# Side-chain changes in a minibinder against an archaeal ArsR-type protein

The binder covered a largely helical surface of an HTH arsR-type domain-containing protein from a Candidatus Bathyarchaeota archaeon. There the two ends of the target chain formed a hydrophobic patch bordered by charged residues. All structures and binding outcomes described here came from computation rather than measurement.

Target sequence: MNEDLLIKALASPGRLKILRLLFQEKELNISQVGKKVKLPYKSVNQHLKILKKVGFVEEEKIGRIRIFRVKEENKKCEILRKLFET

Starting binder, 93 residues: EEEEEEEDPAIVEQIIKRLLRRFQRRERRGEEMDEEEEEFLLMLLRAFYNYLARRMRRRRDDDDELRRIRRFIRILIRRLRRRIRRRRRRRRQ

Predicted complex (target, then binder):
Amino acid sequence: MNEDLLIKALASPGRLKILRLLFQEKELNISQVGKKVKLPYKSVNQHLKILKKVGFVEEEKIGRIRIFRVKEENKKCEILRKLFET
Amino acid sequence: EEEEEEEDPAIVEQIIKRLLRRFQRRERRGEEMDEEEEEFLLMLLRAFYNYLARRMRRRRDDDDELRRIRRFIRILIRRLRRRIRRRRRRRRQ
């Protein structure tokens, strides 16, 4: 794992908001993510690319629909999930 | 280079306050924290510290709240480093 990429991925309020949302909602398409975190499509798409690259998020395509969810097998994701629980 | 600094750092504050509560609870119970978790949390706190430092420098921001959050982060980093050092000493024995 490239630690520098991981640090950069997590040092973003926007990406942290997306992760918090996906921990809560289990899975969402990209339009739903943008609507709920109130970010433009380009920003959300960029954020999700980065989160995929560092192994926090996975994408599933069902036809033309792009669905995103947290990679549950990643132990670091579980540690983060517990930090977002109120 | 075009960064997403734009957003409110409140989510960072939420995480730091949650971490502080977890540390306090674990110390009261005498519980050990998993080594992998401690190492990841230390990395995360360093990332947040650096992020907030850059944000304050770029905005020339004397926001008392951001300064307070950075102070909490430093406290947590010191606590984690102490725990890691103590664990390493026990392993050598």
């Amino acid at each position: 794992m490239n630690e520098d990429l991981l640090i950069k991925a997590l040092a973003s309020p926007g990406r942290l908001k997306i992760l918090r949302l996906l921990f809560q909602e289990k899975e969402l398409n990209i339009s739903q993510v943008g609507k709920k975190v109130k970010l433009p499509y380009k920003s959300v798409n960029q954020h999700l690319k980065i989160l995929k690259k560092v192994g926090f998020v996975e994408e599933e395509k069902i036809g033309r629909i792009r669905i995103f969810r947290v990679k549950e097998e990643n132990k670091k994701c579980e540690i983060l999930r517990k930090l977002f629980e109120t | 280079e075009e960064e997403e600094e734009e957003e409110d750092p409140a989510i960072v504050e939420q995480i730091i306050k949650r971490l502080l509560r977890r540390f306090q609870r674990r110390e009261r119970r005498g519980e050990e924290m998993d080594e992998e978790e401690e190492e990841f949390l230390l990395m995360l706190l360093r990332a947040f510290y650096n992020y907030l430092a850059r944000r304050m420098r770029r905005r020339r921001d004397d926001d008392d709240e951001l300064r307070r959050i950075r102070r909490f982060i430093r406290i947590l980093i010191r606590r984690l480093r102490r725990r890691i050092r103590r664990r390493r000493r026990r392993r050598r024995q």

The binder's first helix laid Ile11, Ile15 and Leu19 across a patch that included target Leu16, Leu83 and Phe84. Its second helix, bearing Phe40, Met43, Leu44 and Ala47, met target Leu6, Ile7, Leu10, Ile79 and Leu80. Each step changed the binder and was compared with the reference, the best design up to that point.

## Step 1: L19Y/F40D/L41I

With L19Y/F40D/L41I, computed binding went down sharply, and the starting design remained the reference. Binder Phe40 had rested against target Leu10, Lys76, Ile79 and Leu80, while binder Leu19 and Leu41 met target Leu83 and Ile79, respectively. The variant could not be placed reliably. A carboxylate in the ring's greasy site was the likeliest cause, although it was not tested alone.

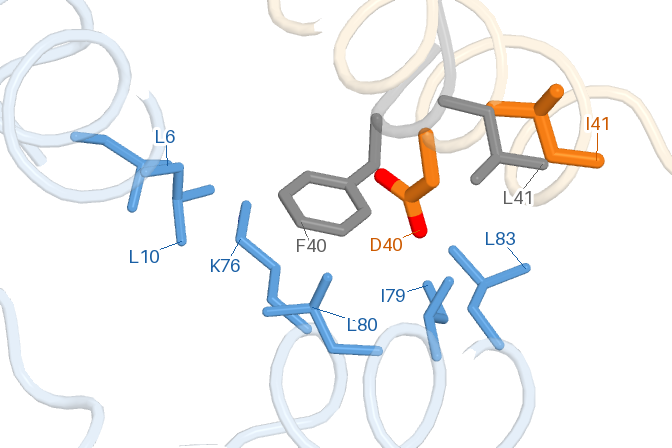
F40D/L41I laid onto the earlier pose near target Leu10, Ile79 and Leu80, with old side chains gray, new ones orange and target residues blue. Each close-up shows one of several predicted models, with close polar atoms joined by dashes; the description keeps to bonds found in a majority of the models.

## Step 2: R18H/M33I/M43H

R18H/M33I/M43H was expected to reduce affinity and was dropped. Binder Arg18 had hydrogen-bonded to the backbone of target Glu85, which the shorter histidine only grazed. Binder His43 merely brushed target Glu3, where methionine had packed against Glu3, Leu6 and Ile7. Position 33 made no lasting contact in either design, so the loss probably arose at the other sites.

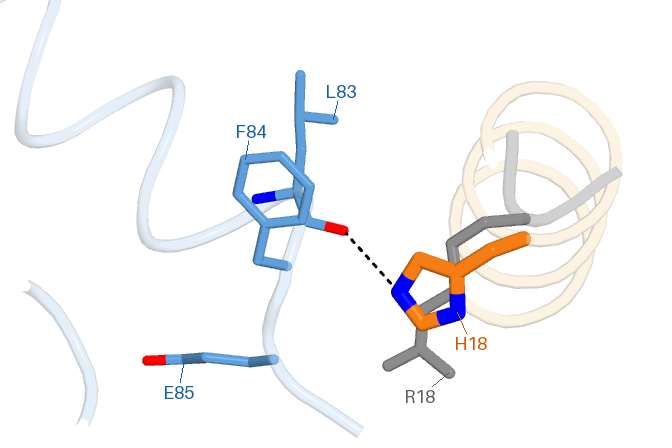
R18H beside target Leu83, Phe84 and Glu85, with the old binder laid onto the new pose.

## Step 3: I11L/I15L/L41M

After I11L/I15L/L41M, computed binding went up, and the variant became the reference. Binder Leu11 kept target Leu16, Lys17 and Arg20 but gave up Pro13 and Phe84. Binder Leu15 retained target Leu16, Leu83 and Phe84, while binder Met41 loosened from target Ile79. Binder Asp8 and Val12 newly reached target Lys17 and Pro13, respectively. Leucine branches farther from the backbone than isoleucine, which may have let the helix settle better.

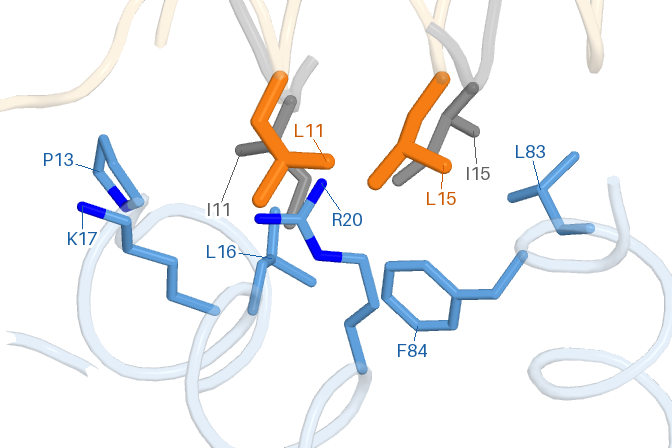
I11L/I15L among target Pro13, Leu16, Lys17, Arg20, Leu83 and Phe84.

## Step 4: E4Q/E5L

E4Q/E5L, in the binder's N-terminal loop, lowered computed binding and was not kept. Binder Glu5 had hydrogen-bonded to target Ser43, and binder Glu4 had skimmed target Leu39. Neither replacement held a contact. Binder Asp8 also left target Lys17 and binder Leu11 left target Leu16, suggesting that the disturbance spread into the first helix.

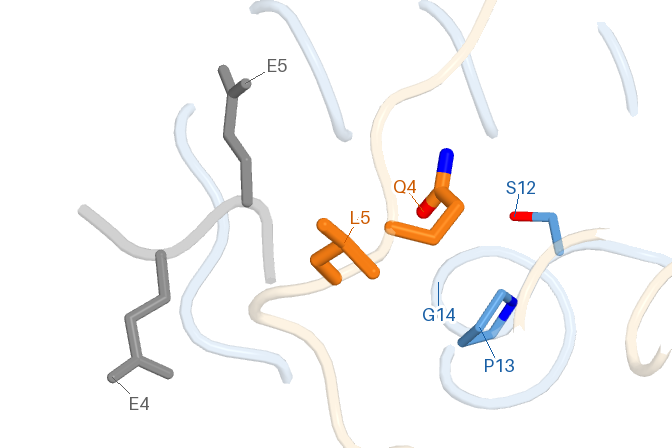
E4Q/E5L near target Ser12, Pro13 and Gly14, with the old binder laid onto the new pose.

## Step 5: M43H/R46Q

M43H/R46Q was expected to enhance affinity and was carried forward. Binder His43 preserved methionine's packing against target Glu3, Leu6 and Ile7 and added a hydrogen bond to Glu3. Binder Gln46 stayed on target Ile7 but lost arginine's salt bridge to Glu3. Histidine offers both a flat face and a polar edge, which may have suited this border. Its weaker contact in step 2 suggested that the fit depended on the surrounding residues.

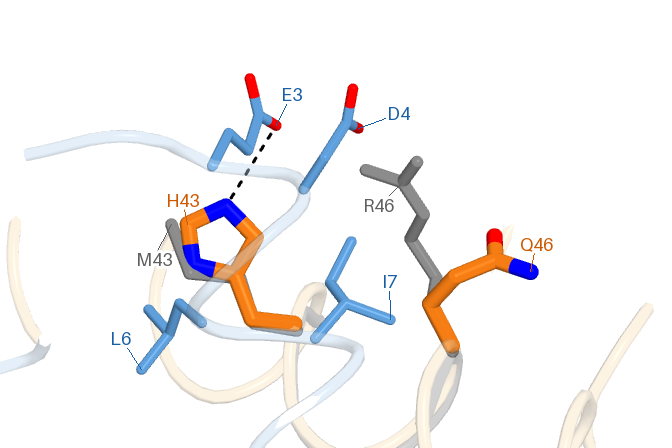
M43H/R46Q beside target Glu3, Leu6 and Ile7.

## Step 6: E4R/F48H

E4R/F48H sent computed binding far down, leaving the reference in place. Binder Glu4 had lightly touched target Gly14 and His47, and binder Phe48 had lightly touched target Leu10 and Leu16. Both replacements lost these contacts, and binder Arg22 left target Lys82. Such marginal contacts hardly explained so large a drop; charge reversal or poorer packing within the binder may have contributed.

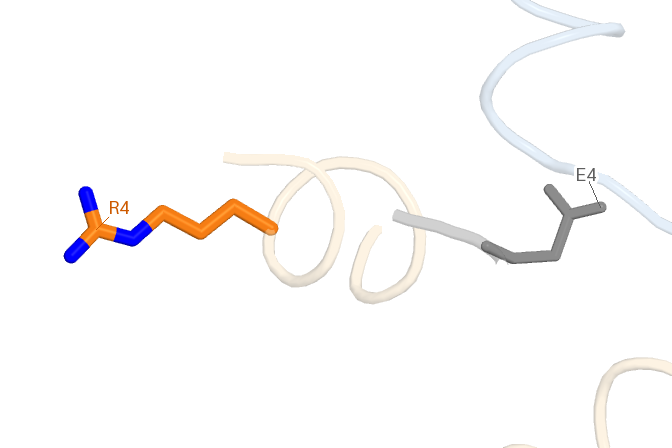
E4R, with the old binder laid onto the new pose and no target residue near enough to draw.

## Step 7: L11I/R18M

L11I/R18M was expected to reduce affinity greatly and was rejected. The binder shifted, carrying position 11 from target Leu16, Lys17 and Arg20 to Ala11 and Pro13. Binder Arg18 had hydrogen-bonded to the backbone of target Leu83, Phe84 and Glu85, whereas methionine only leaned on Phe84. Arginine can donate to several carbonyls at a helix end, so its removal may have freed the binder to slide.

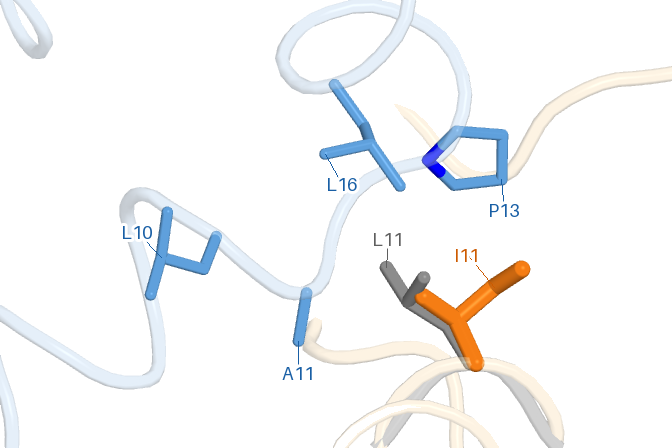
L11I near target Leu10, Ala11, Pro13 and Leu16, with the old binder laid onto the new pose.

## Step 8: A47G/F48H/R82I

Under A47G/F48H/R82I, computed binding fell steeply, and the changes were discarded. Binder Ala47 had nestled against target Ile7, Leu10 and Ala11; glycine scarcely met Ile7 and Ala11. Binder His48 grazed the target as phenylalanine had, and binder position 82 stayed out of contact. The missing methyl group plausibly mattered, though F48H had also featured in the large drop of step 6.

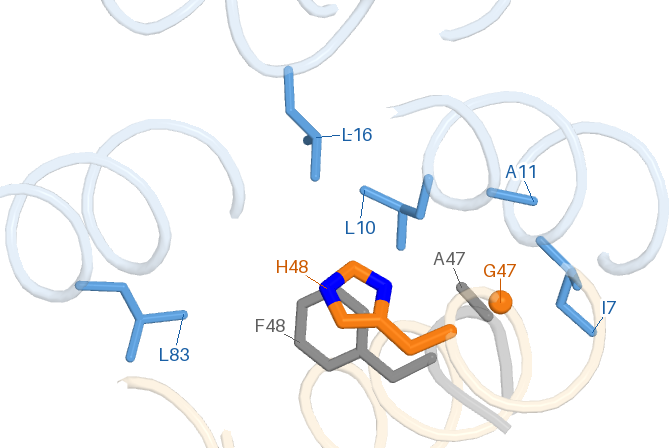
A47G/F48H facing target Ile7, Leu10, Ala11 and Leu16.

## Step 9: E37R/A47L

E37R/A47L was expected to reduce affinity substantially and was set aside. Binder Arg37 lost most of glutamate's contact with target Ile79. The pose moved, and binder Leu47 lay against target Glu3, Leu6 and Ile7, away from Leu10 and Ala11. Binder Leu11 also parted from target Lys17 and Arg20. Leucine was probably too bulky for alanine's niche.

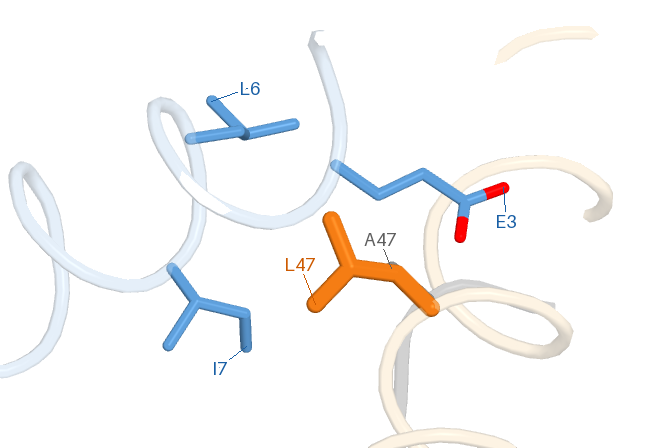
A47L beside target Glu3, Leu6 and Ile7, with the old binder laid onto the new pose.

## Step 10: L19F/Y51L

L19F/Y51L left computed binding essentially unchanged, and the reference stood. Binder Phe19 covered target Leu83 as leucine had. Binder Leu51 kept tyrosine's contact with target Pro13 and added Ala11 and Ser12. However, binder Leu15 and Arg18 lost their contact and hydrogen bond, respectively, with target Leu83. Gains and losses may have cancelled.

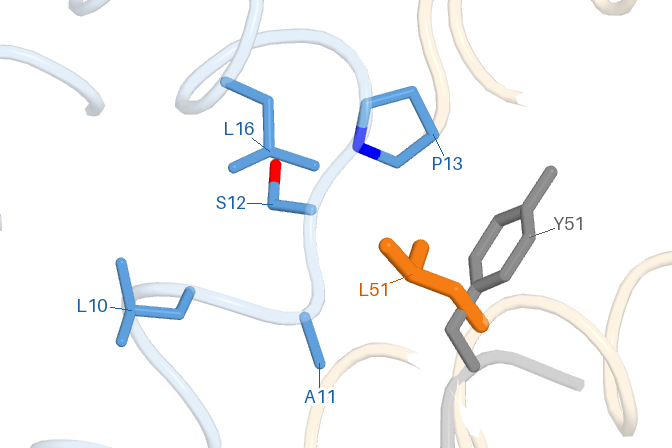
Y51L beside target Ala11, Ser12 and Pro13.

## Step 11: L11F/R18M

Computed binding for L11F/R18M went down, so neither change was retained. Binder Phe11 moved from leucine's site to target Ala11, Ser12 and Pro13, and binder Met18 again replaced backbone hydrogen bonds with packing on target Phe84. Binder Leu15 slid from target Leu16 and Leu83 to Leu10. The resemblance to step 7 implicated the shared loss of arginine, although position 11 changed both times.

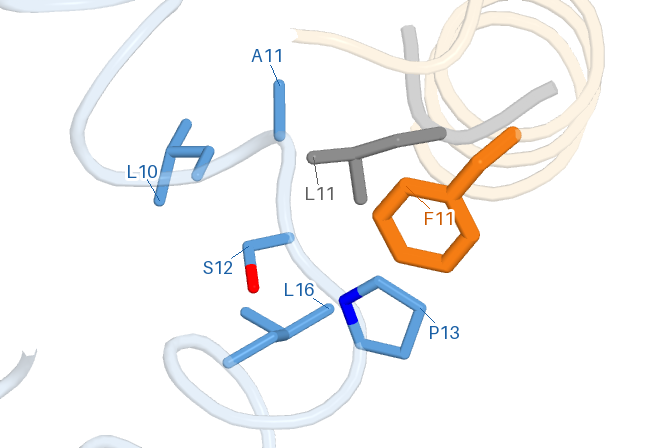
L11F near target Ala11, Ser12 and Pro13, with the old binder laid onto the new pose.

## Step 12: E4D/E5D/A47D

E4D/E5D/A47D was expected to reduce affinity severely and was abandoned. No dependable binding arrangement emerged. The loop changes conserved charge at positions with little or no target contact. Binder Asp47, by contrast, would have pressed a charge against target Ile7, Leu10 and Ala11, making it the more probable cause.

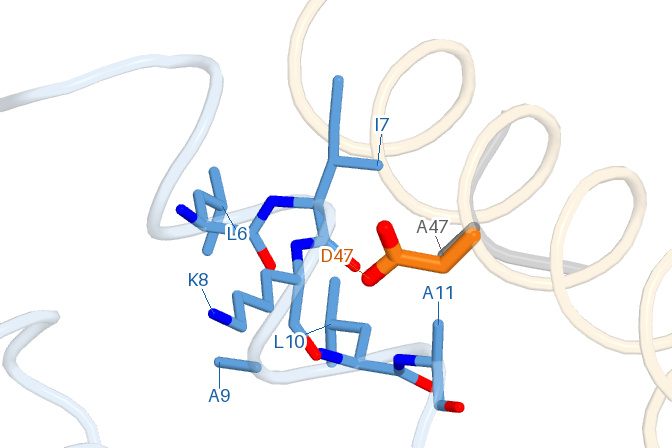
A47D laid onto the earlier pose beside target Ile7, Leu10 and Ala11.

## Step 13: E5Q/A47G

With E5Q/A47G, computed binding went down and the reference was kept. Binder position 5 had no stable contact before or after. Binder Gly47 only brushed target Ile7, Leu10 and Ala11, and a new contact between binder Tyr51 and target Ala11 apparently did not compensate. Glycine probably left a gap and may also have weakened the helix.

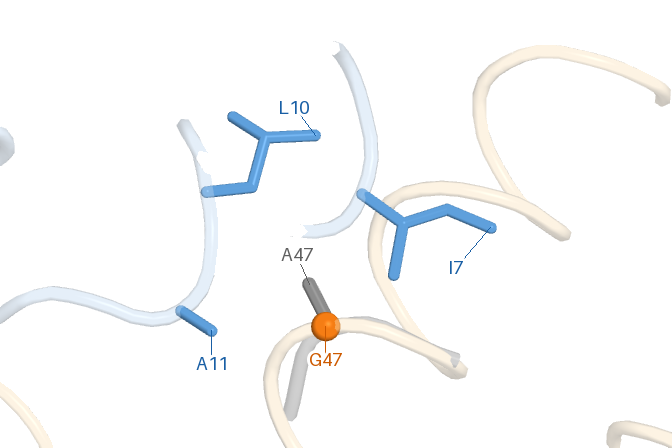
A47G opposite target Ile7, Leu10 and Ala11.

## Step 14: L15V/H43F/A47R

L15V/H43F/A47R brought a large fall in computed binding and was not adopted. The variant had no reliable placement, so explanations rested on the old contacts. Valine shortened the side chain serving target Leu16, Leu83 and Phe84, and phenylalanine could not hydrogen-bond to target Glu3. Arginine put bulk and charge into alanine's tight site. Any of these could have contributed.

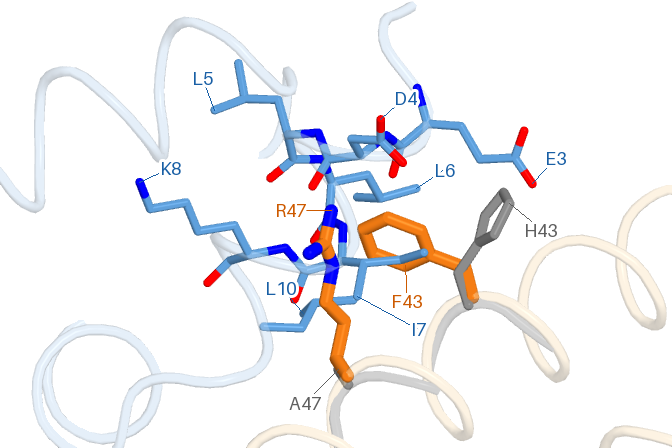
H43F/A47R laid onto the earlier pose near target Glu3, Leu6, Ile7 and Leu10.

## Step 15: E4Q/A47G

E4Q/A47G was expected to reduce affinity and went no further. Binder Gln4 settled against target Ser12, where glutamate had grazed Gly14 and His47. Binder Gly47 again lost alanine's close packing on target Ile7, Leu10 and Ala11. The same outcome as step 13, with a different accompanying change, strengthened the case against glycine.

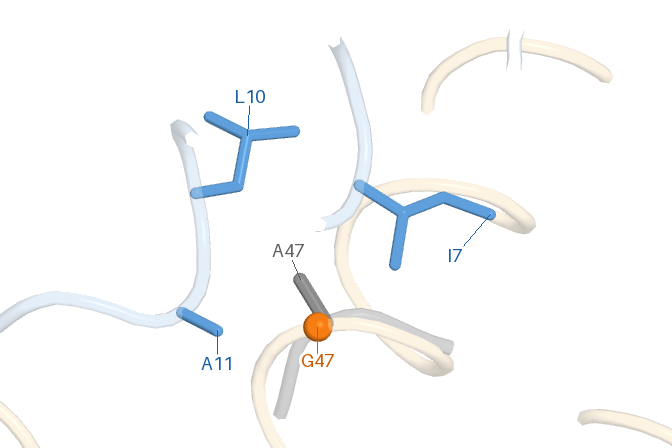
A47G next to target Ile7, Leu10 and Ala11.

## Step 16: E5R/L44M

E5R/L44M raised computed binding and became the reference. Binder Arg5 made faint contact with target Pro40, where glutamate had held none. Binder Met44 packed against target Ile79 in place of leucine's partner Leu10, and binder Asp8 regained target Lys17. Flexible, unbranched methionine may have fitted this hydrophobic patch better, but the two effects were not separated.

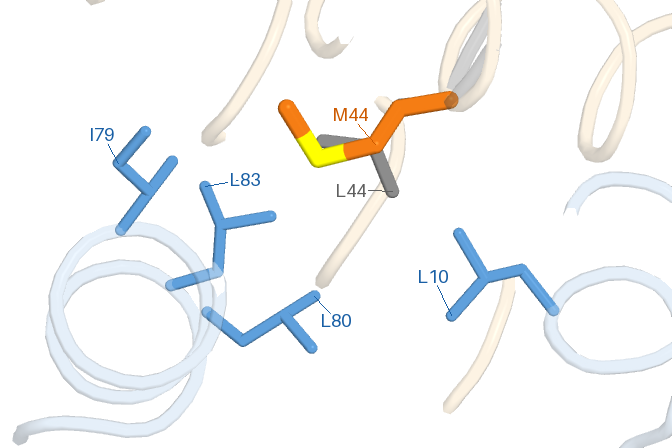
L44M among target Leu10, Ile79, Leu80 and Leu83.

## Step 17: L19M/M44L/M56L

After L19M/M44L/M56L, computed binding went down, and the changes were dropped. Binder Met19 still met target Leu83, and position 56 stayed clear of the target. Restored binder Leu44 exchanged target Ile79 for Leu10 and Leu80. The contacts did not explain the decline, though it was consistent with a preference for methionine at 44.

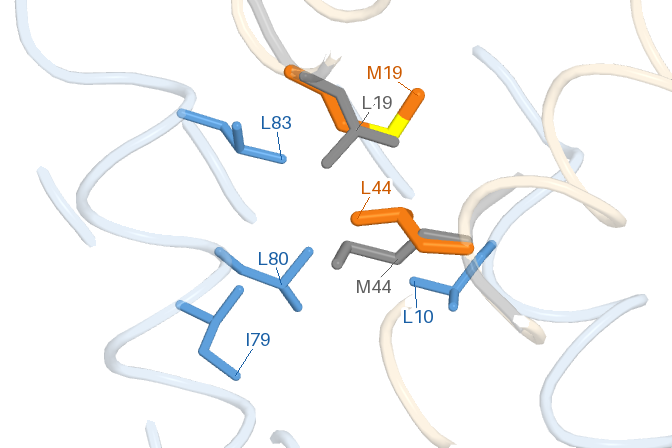
L19M/M44L near target Leu10, Ile79, Leu80 and Leu83.

## The resulting design and the target's preferences

The best design came from step 16 and carried E5R/I11L/I15L/L41M/M43H/L44M/R46Q. Its interface was confidently modelled, and its computed binding was far above that of the start.

Final binder: EEEEREEDPALVEQLIKRLLRRFQRRERRGEEMDEEEEEFMLHMLQAFYNYLARRMRRRRDDDDELRRIRRFIRILIRRLRRRIRRRRRRRRQ

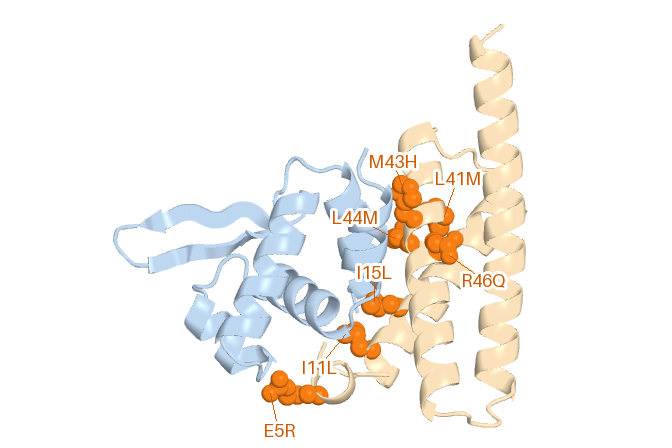
The whole final complex, with the target pale blue, the binder pale orange and side chains that differ from the start as orange spheres.

The predictions favored a hydrophobic centre with closely fitted side chains. On the binder's first helix, Leu11 and Leu15 covered target Leu16 and its neighbours, and Arg18 hydrogen-bonded to the target backbone from Leu83 to Glu85. On the second, aromatic Phe40 spanned target Leu6, Leu10, Phe56, Ile79 and Leu80, Met44 met target Ile79, and small Ala47 fitted against target Ile7, Leu10 and Ala11. At the rim, binder His43 lay beside target Glu3 and binder Asp34 paired with target Lys75. Binder positions 19 and 51 appeared to tolerate some hydrophobic exchange.

Because changes came in groups, individual preferences remained inferences. The predictions disfavored designs that put charge at binder position 40 or 47, removed Arg18, or placed histidine at 48. The most consistent pattern was at position 47, where every variant with a smaller, larger or charged residue in place of alanine was expected to reduce affinity.